# A two-helix minibinder against a MerR-type HTH protein

The target is an HTH merR-type domain-containing protein from Actinomycetota, possibly a single domain of it: MEAGRYLFKVGNQLQKSGEPQGEVVMDYSKNVELLEPIDLSEHLDKVELYLGQVCQIAGISKMQLDYWTNKAQIPTKGKKQRIYDIDALETVMLIKQAKDKGLNLGAAIDAARRFREAGVKTPA

The starting design is a 66-residue minibinder: DKKKLKKKLEKLLKKIIKAYVKLRRFRRAIKIYGSKEVKEAEKEMSIILKKLIKEFKKVMKEAEEQ

A model of the two together, with the target as the first chain:
């Protein structure tokens, strides 16, 4: 099941409060022994989010996110529902930041790409 | 109440993820620019993330005691 690839299902299981489920499908922070901030950040890199969750975190509408995802060709997973990993979320938030600074969408996408590439392509 | 605690955990998790992505951006900016201002921003965001994770653990512990 594609939607079940990530282990974050809190919203789905919470709707069955009349039937307590011993197995709460946990967020990533609960699937592992998250005792220290360093360990948590390693697990945060594995977070996968649905479109609605990305919208809430990035502060943009579903229509904007759909449009940006297509225009920027942001890699996502899933056949019926897009799944964003941490890198995709970072790209969305960079585009949002550039848009907030007054760049048009095309320029914002380009700026986000260059920023992410510069951070990875250290000198050689 | 357990339902209230679960809502609080969801909110905290979103804040943690947002703070973590911001932290990643500042660390990348340090590699690019290396300015004192970016290094201070990274330090401040790291403190915020640590506080959010501590609160998340506290609420998790309260939820387990229910």
């Amino acid at each position: 099941m594609e939607a079940g690839r990530y282990l974050f299902k809190v919203g789905n299981q919470l709707q069955k409060s009349g039937e307590p489920q011993g197995e709460v499908v946990m967020d990533y922070s609960k699937n592992v022994e998250l005792l220290e901030p360093i360990d948590l950040s390693e697990h945060l890199d594995k977070v996968e989010l649905y479109l609605g969750q990305v919208c809430q975190i990035a502060g943009i509408s579903k229509m904007q996110l759909d449009y940006w995802t297509n225009k920027a060709q942001i890699p996502t997973k899933g056949k019926k529902q897009r799944i964003y990993d941490i890198d995709a979320l970072e790209t969305v938030m960079l585009i949002k930041q550039a848009k907030d600074k007054g760049l048009n969408l095309g320029a914002a996408i380009d700026a986000a790409r260059r920023f992410r590439e510069a951070g990875v392509k250290t000198p050689a | 109440d357990k339902k209230k605690l679960k809502k609080k955990l969801e909110k905290l998790l979103k804040k943690i993820i947002k703070a973590y992505v911001k932290l990643r951006r500042f660390r990348r900016a340090i590699k690019i620019y290396g300015s004192k201002e970016v290094k201070e921003a990274e330090k401040e965001m790291s403190i915020i993330l640590k506080k959010l994770i501590k609160e998340f653990k506290k609420v998790m512990k309260e939820a387990e005691e229910q």

The site is mostly helical. It runs from target F8, across a hydrophobic stretch containing L40, L44, L49, I57 and I86, past the acidic D45, D87 and E90, and on to L94 and F115. Binder helix 1 lies along this surface, and helix 2 meets it at target L40.

All structures and binding effects here come from computation, not measurement. Each mutant carries one substitution and is compared with the template, the best design up to that point.

## The middle of helix 1

The K22L mutant is predicted to bind much like the template, which is still the starting design. Binder K22 only grazes target M93, and leucine does the same in a somewhat shifted pose. A hydrophobic side chain probably has too little surface within reach to make a difference.

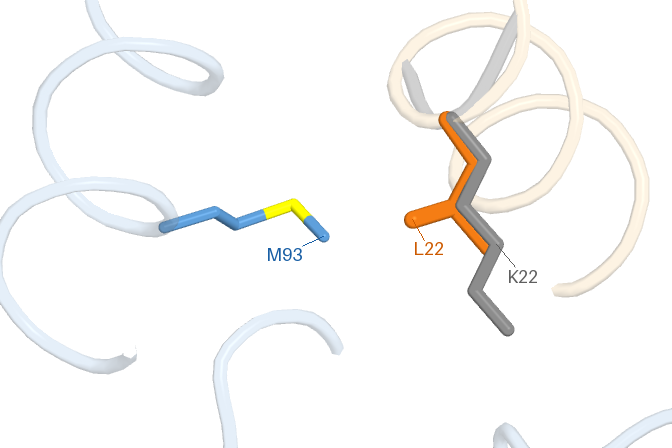
K22L beside target M93, with the old binder laid onto the new pose, the old side chain in gray, the new one in orange and the target in blue. The close-ups each come from a single predicted structure, whose polar contacts are dashed; the text goes by what most predictions agree on, which may be fewer bonds.

The Y20F mutant's predicted affinity falls sharply. Binder Y20 rests against target L44, D45 and I86 and forms a hydrogen bond with D45, whereas the mutant cannot be placed on the target reliably. Phenylalanine differs only in lacking the hydroxyl, which suggests that the ring needs a polar tip next to this aspartate.

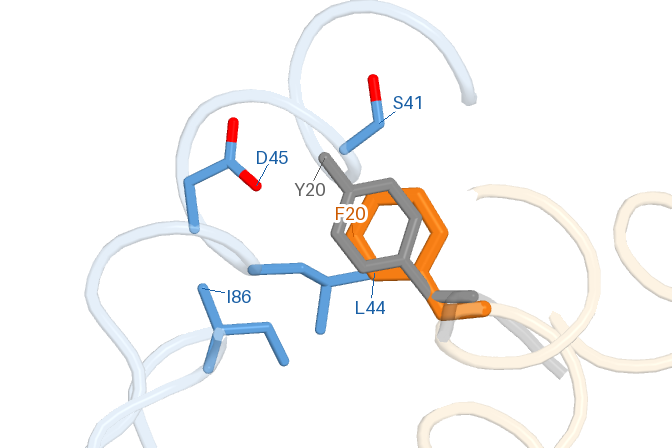
Y20F laid onto the template's pose, with target S41, L44, D45 and I86.

With R25K, the modelled complex is far less tight than the template's. Binder R25 lies against target L94 and donates a hydrogen bond to Q97, but lysine yields no dependable pose. Keeping the positive charge is not sufficient. The slender lysine may cover the surface around target L94 less well while still bringing a charge to it.

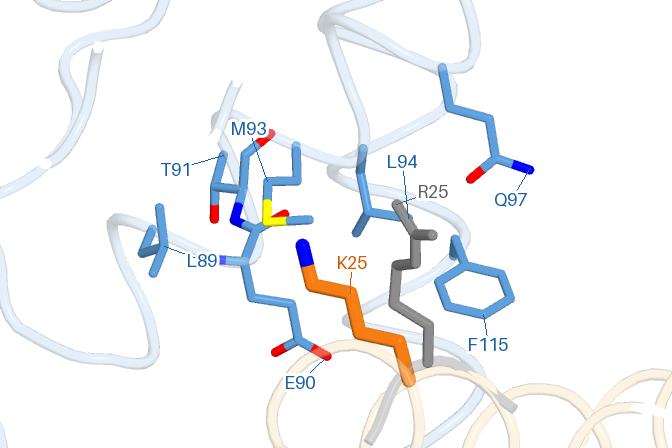
R25K laid onto the template's pose, among target residues including L94, Q97 and F115.

## Helix 2 and the start of helix 1

The K57W mutant is expected to bind about as well as the template. Binder K57 brushes target E36, and tryptophan finds no lasting partner. The pose moves and binder K14 gains packing against target Q56, with no net benefit.

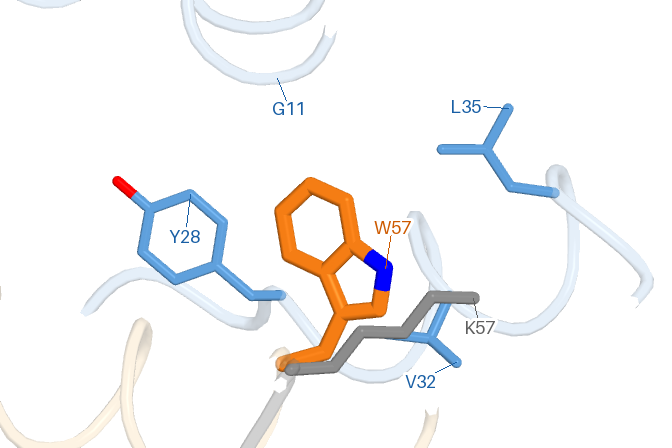
K57W near target G11, Y28, V32 and L35, with the old binder laid onto the new pose.

E10L brings a large drop in computed affinity. Binder E10 has no persistent contact with the target, yet the mutant's placement becomes uncertain, so the contacts do not explain this result. Glutamate might help stabilize this lysine-rich helix, but that is conjecture.

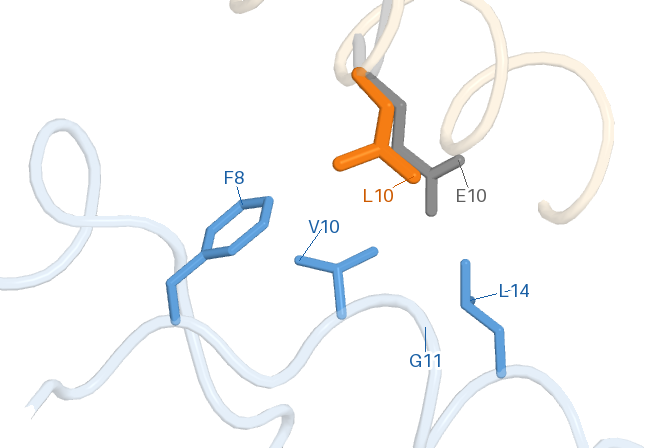
E10L laid onto the template's pose, with target F8, V10, G11 and L14.

## The target's acidic cluster

The R24N complex is predicted to hold together far less tightly than the template's. Binder R24 forms salt bridges with target D45, D87 and E90 and leans on I86, despite the nearby positive charge of target R116. With asparagine, no reliable pose emerges. A short, neutral side chain presumably can neither span the acidic cluster nor offset its charge.

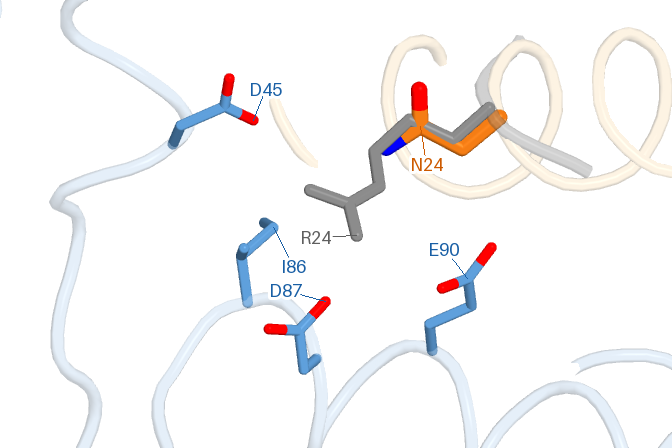
R24N laid onto the template's pose, with target D45, I86, D87 and E90.

## Helix 2 and the target face around I57

The F56I mutant is a much weaker predicted binder than the template. Binder F56 makes no sustained target contact, and the mutant has no well-defined pose, so there is no lost contact to blame. One possibility is that the aromatic ring supports the packing between the binder's own helices in a way isoleucine cannot.

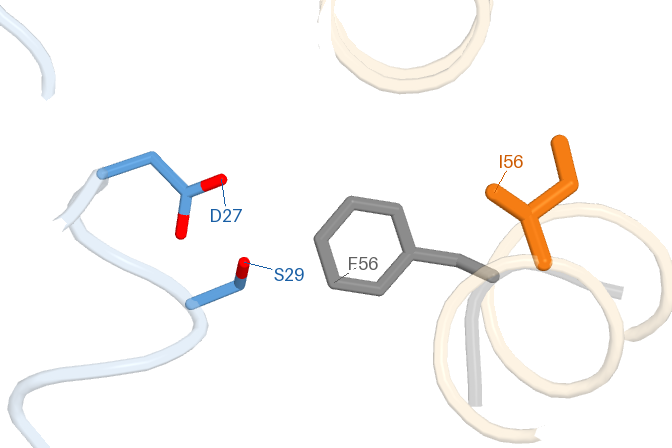
F56I laid onto the template's pose, with target D27 and S29.

The K14L mutant's predicted affinity increases. Binder K14 forms a hydrogen bond with target Q56 and touches I57. Leucine gives up that bond and nestles against Q53, Q56 and I57, and its compact nonpolar shape probably suits the isoleucine and the glutamine stems better than a flexible, charged chain. As the pose adjusts, binder K57 reaches target V32 and binder K18 leaves target M93. K14L is carried forward as the new template.

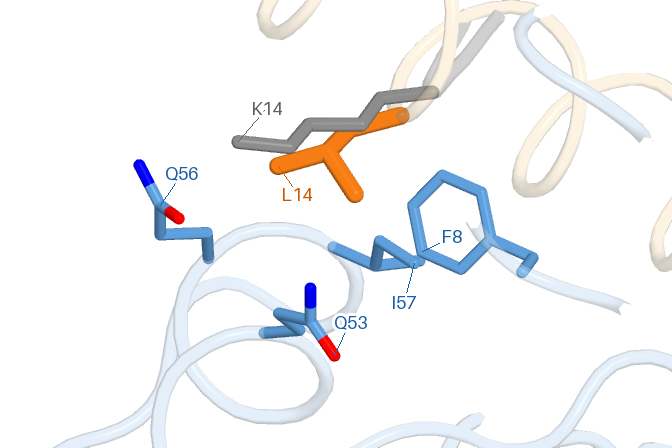
K14L with target F8, Q53, Q56 and I57.

With K57G, the modelled complex is about as tight as the new template's. Binder K57 now rests on target V32, which glycine hardly reaches, while binder K50 picks up target P37. Since both tryptophan and glycine are tolerated, side-chain size seems to matter little at position 57.

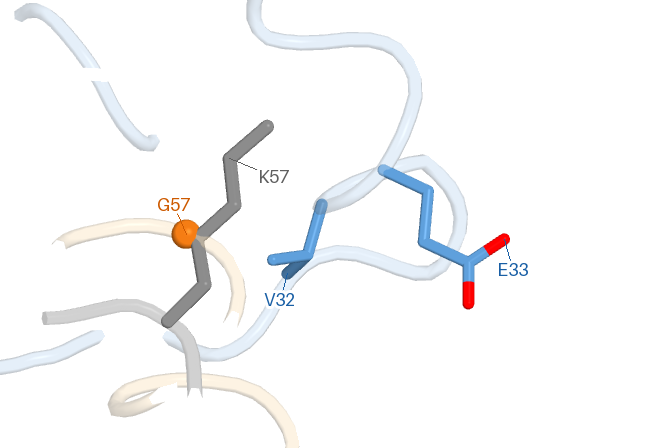
K57G with target V32 and E33.

The L49I mutant is predicted to match the template in binding. Binder L49 sits against target L40 in this template, but isoleucine does not maintain that contact. The pose also shifts, and binder K57 comes away from target V32. Both contacts appear dispensable.

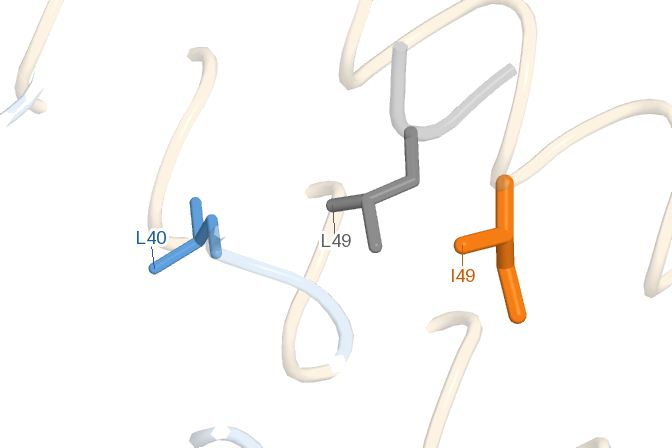
Binder L49I beside target L40.

## The target patch around L94 and F115

The R25I mutant gains computed affinity over the template. Here binder R25 lies on target L94 and F115 and forms a hydrogen bond with Q97. Isoleucine loses the bond and fits against E90, L94 and F115, while the pose shifts and binder K57 parts from target V32.

Lysine failed at this position in the starting design. The two results suggest that covering the hydrophobic patch matters more than charge or the bond to Q97, and that a branched, nonpolar side chain does it well. R25I joins K14L in the template.

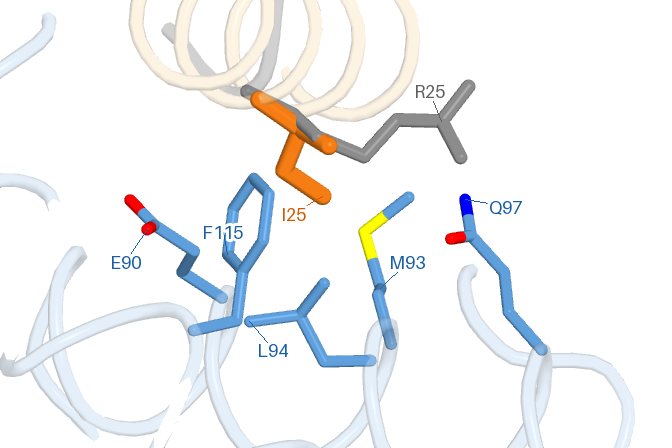
R25I with target E90, M93, L94, Q97 and F115.

## Helix 2 from target L40 outward

The I53V complex is expected to be about as tight as the template's. Valine is smaller by a methylene group but keeps binder I53's contact with target L40, which may be all this position needs. In the shifted pose, binder I17 reaches target V47 and binder K57 regains target V32, without a clear gain.

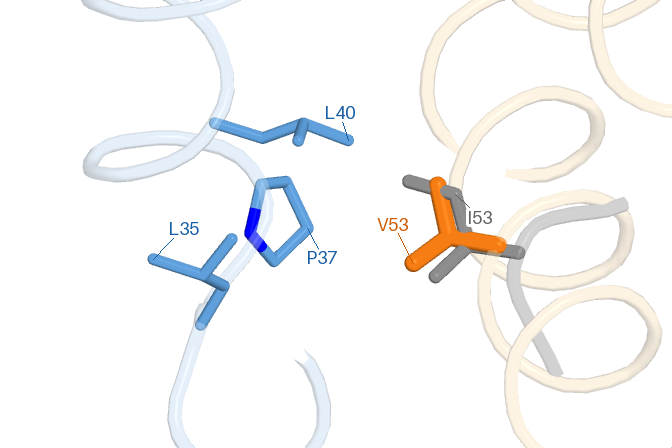
I53V with target L35, P37 and L40.

The K61R mutant is no different from the template in predicted binding. Neither side chain engages the target consistently, and the charge is conserved. The pose moves enough for binder M60 to meet target Y28, to no evident advantage.

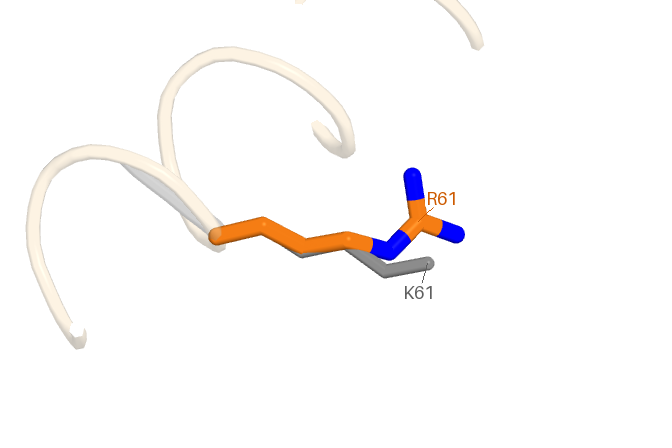
K61R with the old binder laid onto the new pose and no target residue close enough to draw.

## Helix 1 around target E90

The R28M mutant's modelled affinity is maintained. Binder R28 forms a salt bridge with target E90 and a hydrogen bond to the backbone of R116, and lies across F115, R116 and G119. Methionine keeps only packing, against E90, F115 and G119, but also removes a positive charge from beside target R116. These effects may roughly cancel. The pose shifts too, bringing binder I17 to target V47 and binder K31 to target T122. The template keeps its arginine.

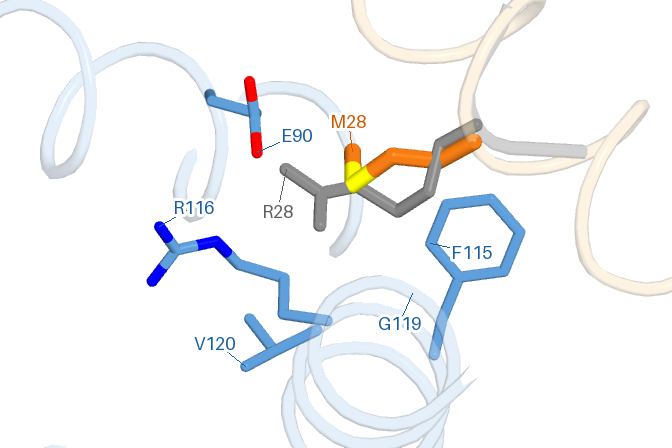
R28M with target E90, F115, R116, G119 and V120.

With V21E, the complex is predicted to be far weaker than the template's. Binder V21 is tucked among target I86, L89, E90 and M93. The mutant adopts a different pose altogether, in which glutamate has no stable target contact. Burying a carboxylate among hydrophobic side chains, next to the negative E90, is probably too costly for the original arrangement to survive.

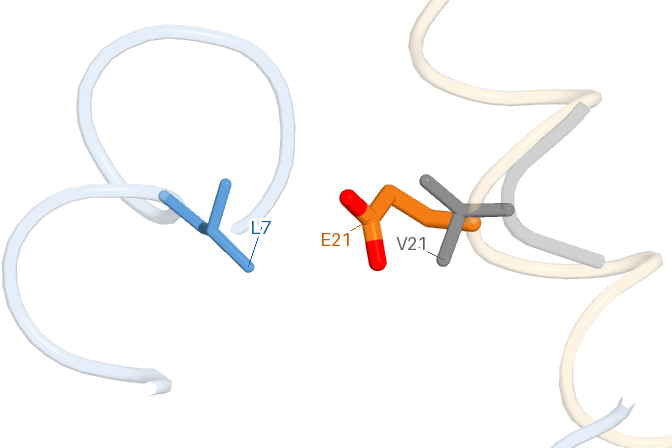
V21E near target L7, with the old binder laid onto the new pose.

## The flanks near target F8 and L44

The F56Y mutant is computed to bind on a par with the template. Like phenylalanine, tyrosine stays out of regular contact with the target, although the pose shifts and binder I17 gains target V47. Tolerance of tyrosine but not isoleucine fits a structural role for the ring, with the caveat that the two were tried on different templates.

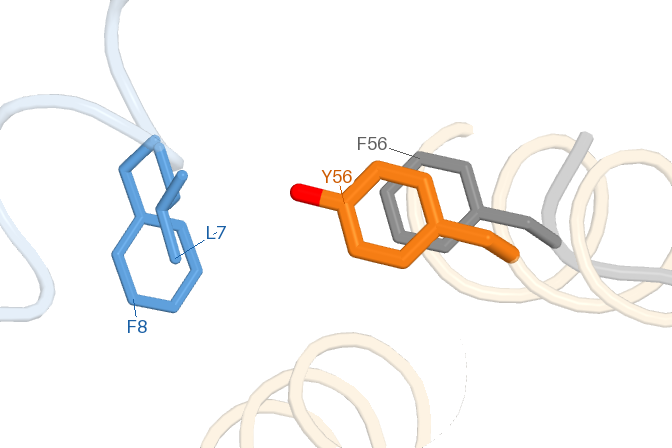
F56Y with target L7 and F8.

L49Y leaves predicted affinity essentially unchanged. Binder L49 has no lasting target contact in the current template, and the larger tyrosine reaches target L44 as the pose adjusts. With L49I also neutral, making or losing a contact from this position seems to count for little.

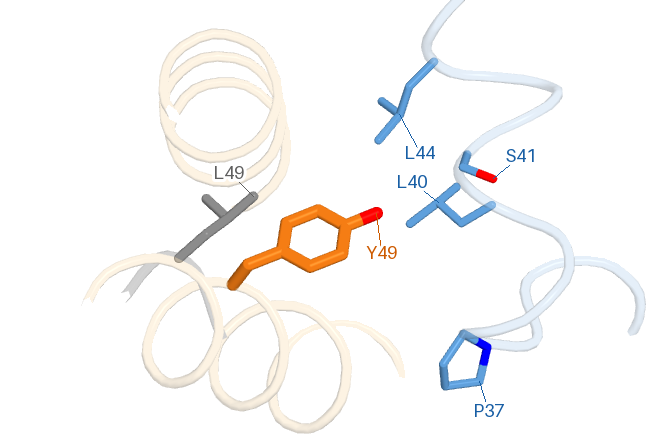
Binder L49Y with target P37, L40, S41 and L44.

The K6L complex is modelled as about equal in strength to the template's. The pose shifts, but neither lysine nor leucine settles against the target. The added hydrophobic surface apparently has nothing to bury itself against.

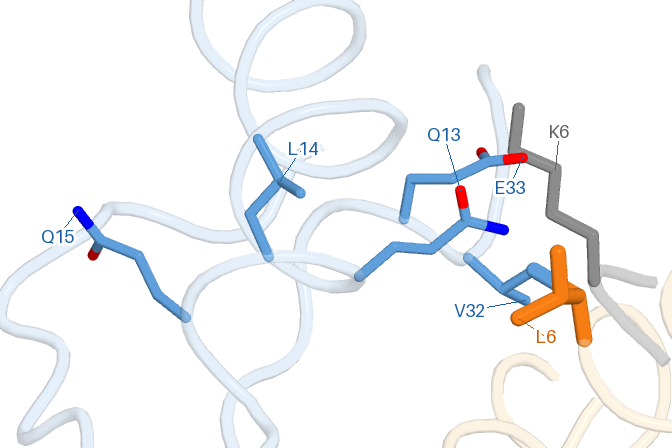
K6L with target Q13, L14, Q15, V32 and E33.

The L9Q mutant is predicted to bind as well as the template. Binder L9 has no consistent partner on the target, whereas glutamine touches target F8, and binder I17 again picks up target V47. That valine contact recurs in several neutral mutants, so it is unlikely to add much.

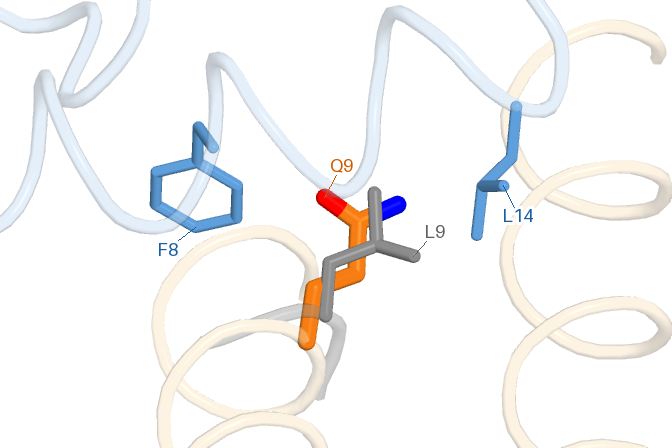
L9Q with target F8 and L14.

## The whole interface

The best design overall carries K14L and R25I: DKKKLKKKLEKLLLKIIKAYVKLRIFRRAIKIYGSKEVKEAEKEMSIILKKLIKEFKKVMKEAEEQ

It is predicted to bind far more strongly than the starting design, and its interface is modelled with confidence.

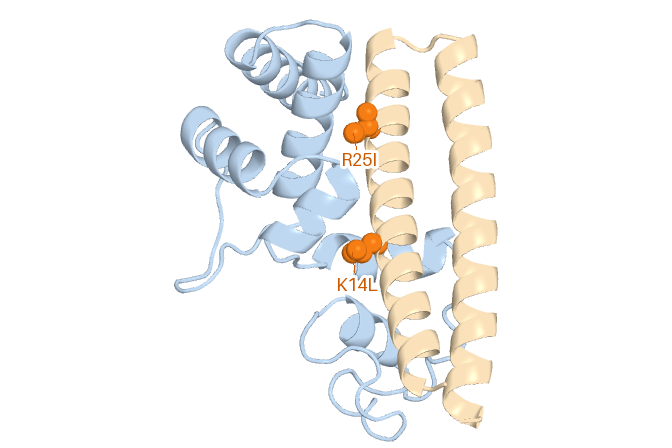
The final complex, with the target in pale blue, the binder in pale orange and the side chains that differ from the start as orange spheres.

The predictions favor a binder whose first helix carries the interface, with nonpolar side chains on either side of a polar anchor. Leucine at binder position 14 suits target Q53, Q56 and I57, and isoleucine at 25 suits the patch around target L94 and F115. Each replaces a charged residue and improves predicted binding despite giving up a hydrogen bond. Between them, valine at 21 fits among target I86, L89 and M93. Binder L13, I16, I17, A29 and I32 extend the hydrophobic face, though none was varied.

The anchor is binder Y20, with its hydroxyl toward target D45, together with the long, positive R24 among target D45, D87 and E90. Binder position 28 is more flexible, accepting arginine or methionine. Helix 2 tolerates changes at 49, 53, 57 and 61, but appears to need an aromatic ring at 56.

The predictions argue against an acid at binder position 21, loss of the hydroxyl at 20, a short neutral residue at 24 and lysine at 25. Binder E10 is also best kept, for reasons the contacts do not reveal. Added hydrophobicity brings no predicted gain at positions such as 6, 22 and 57. It pays off where the side chain already lies against a nonpolar part of the target.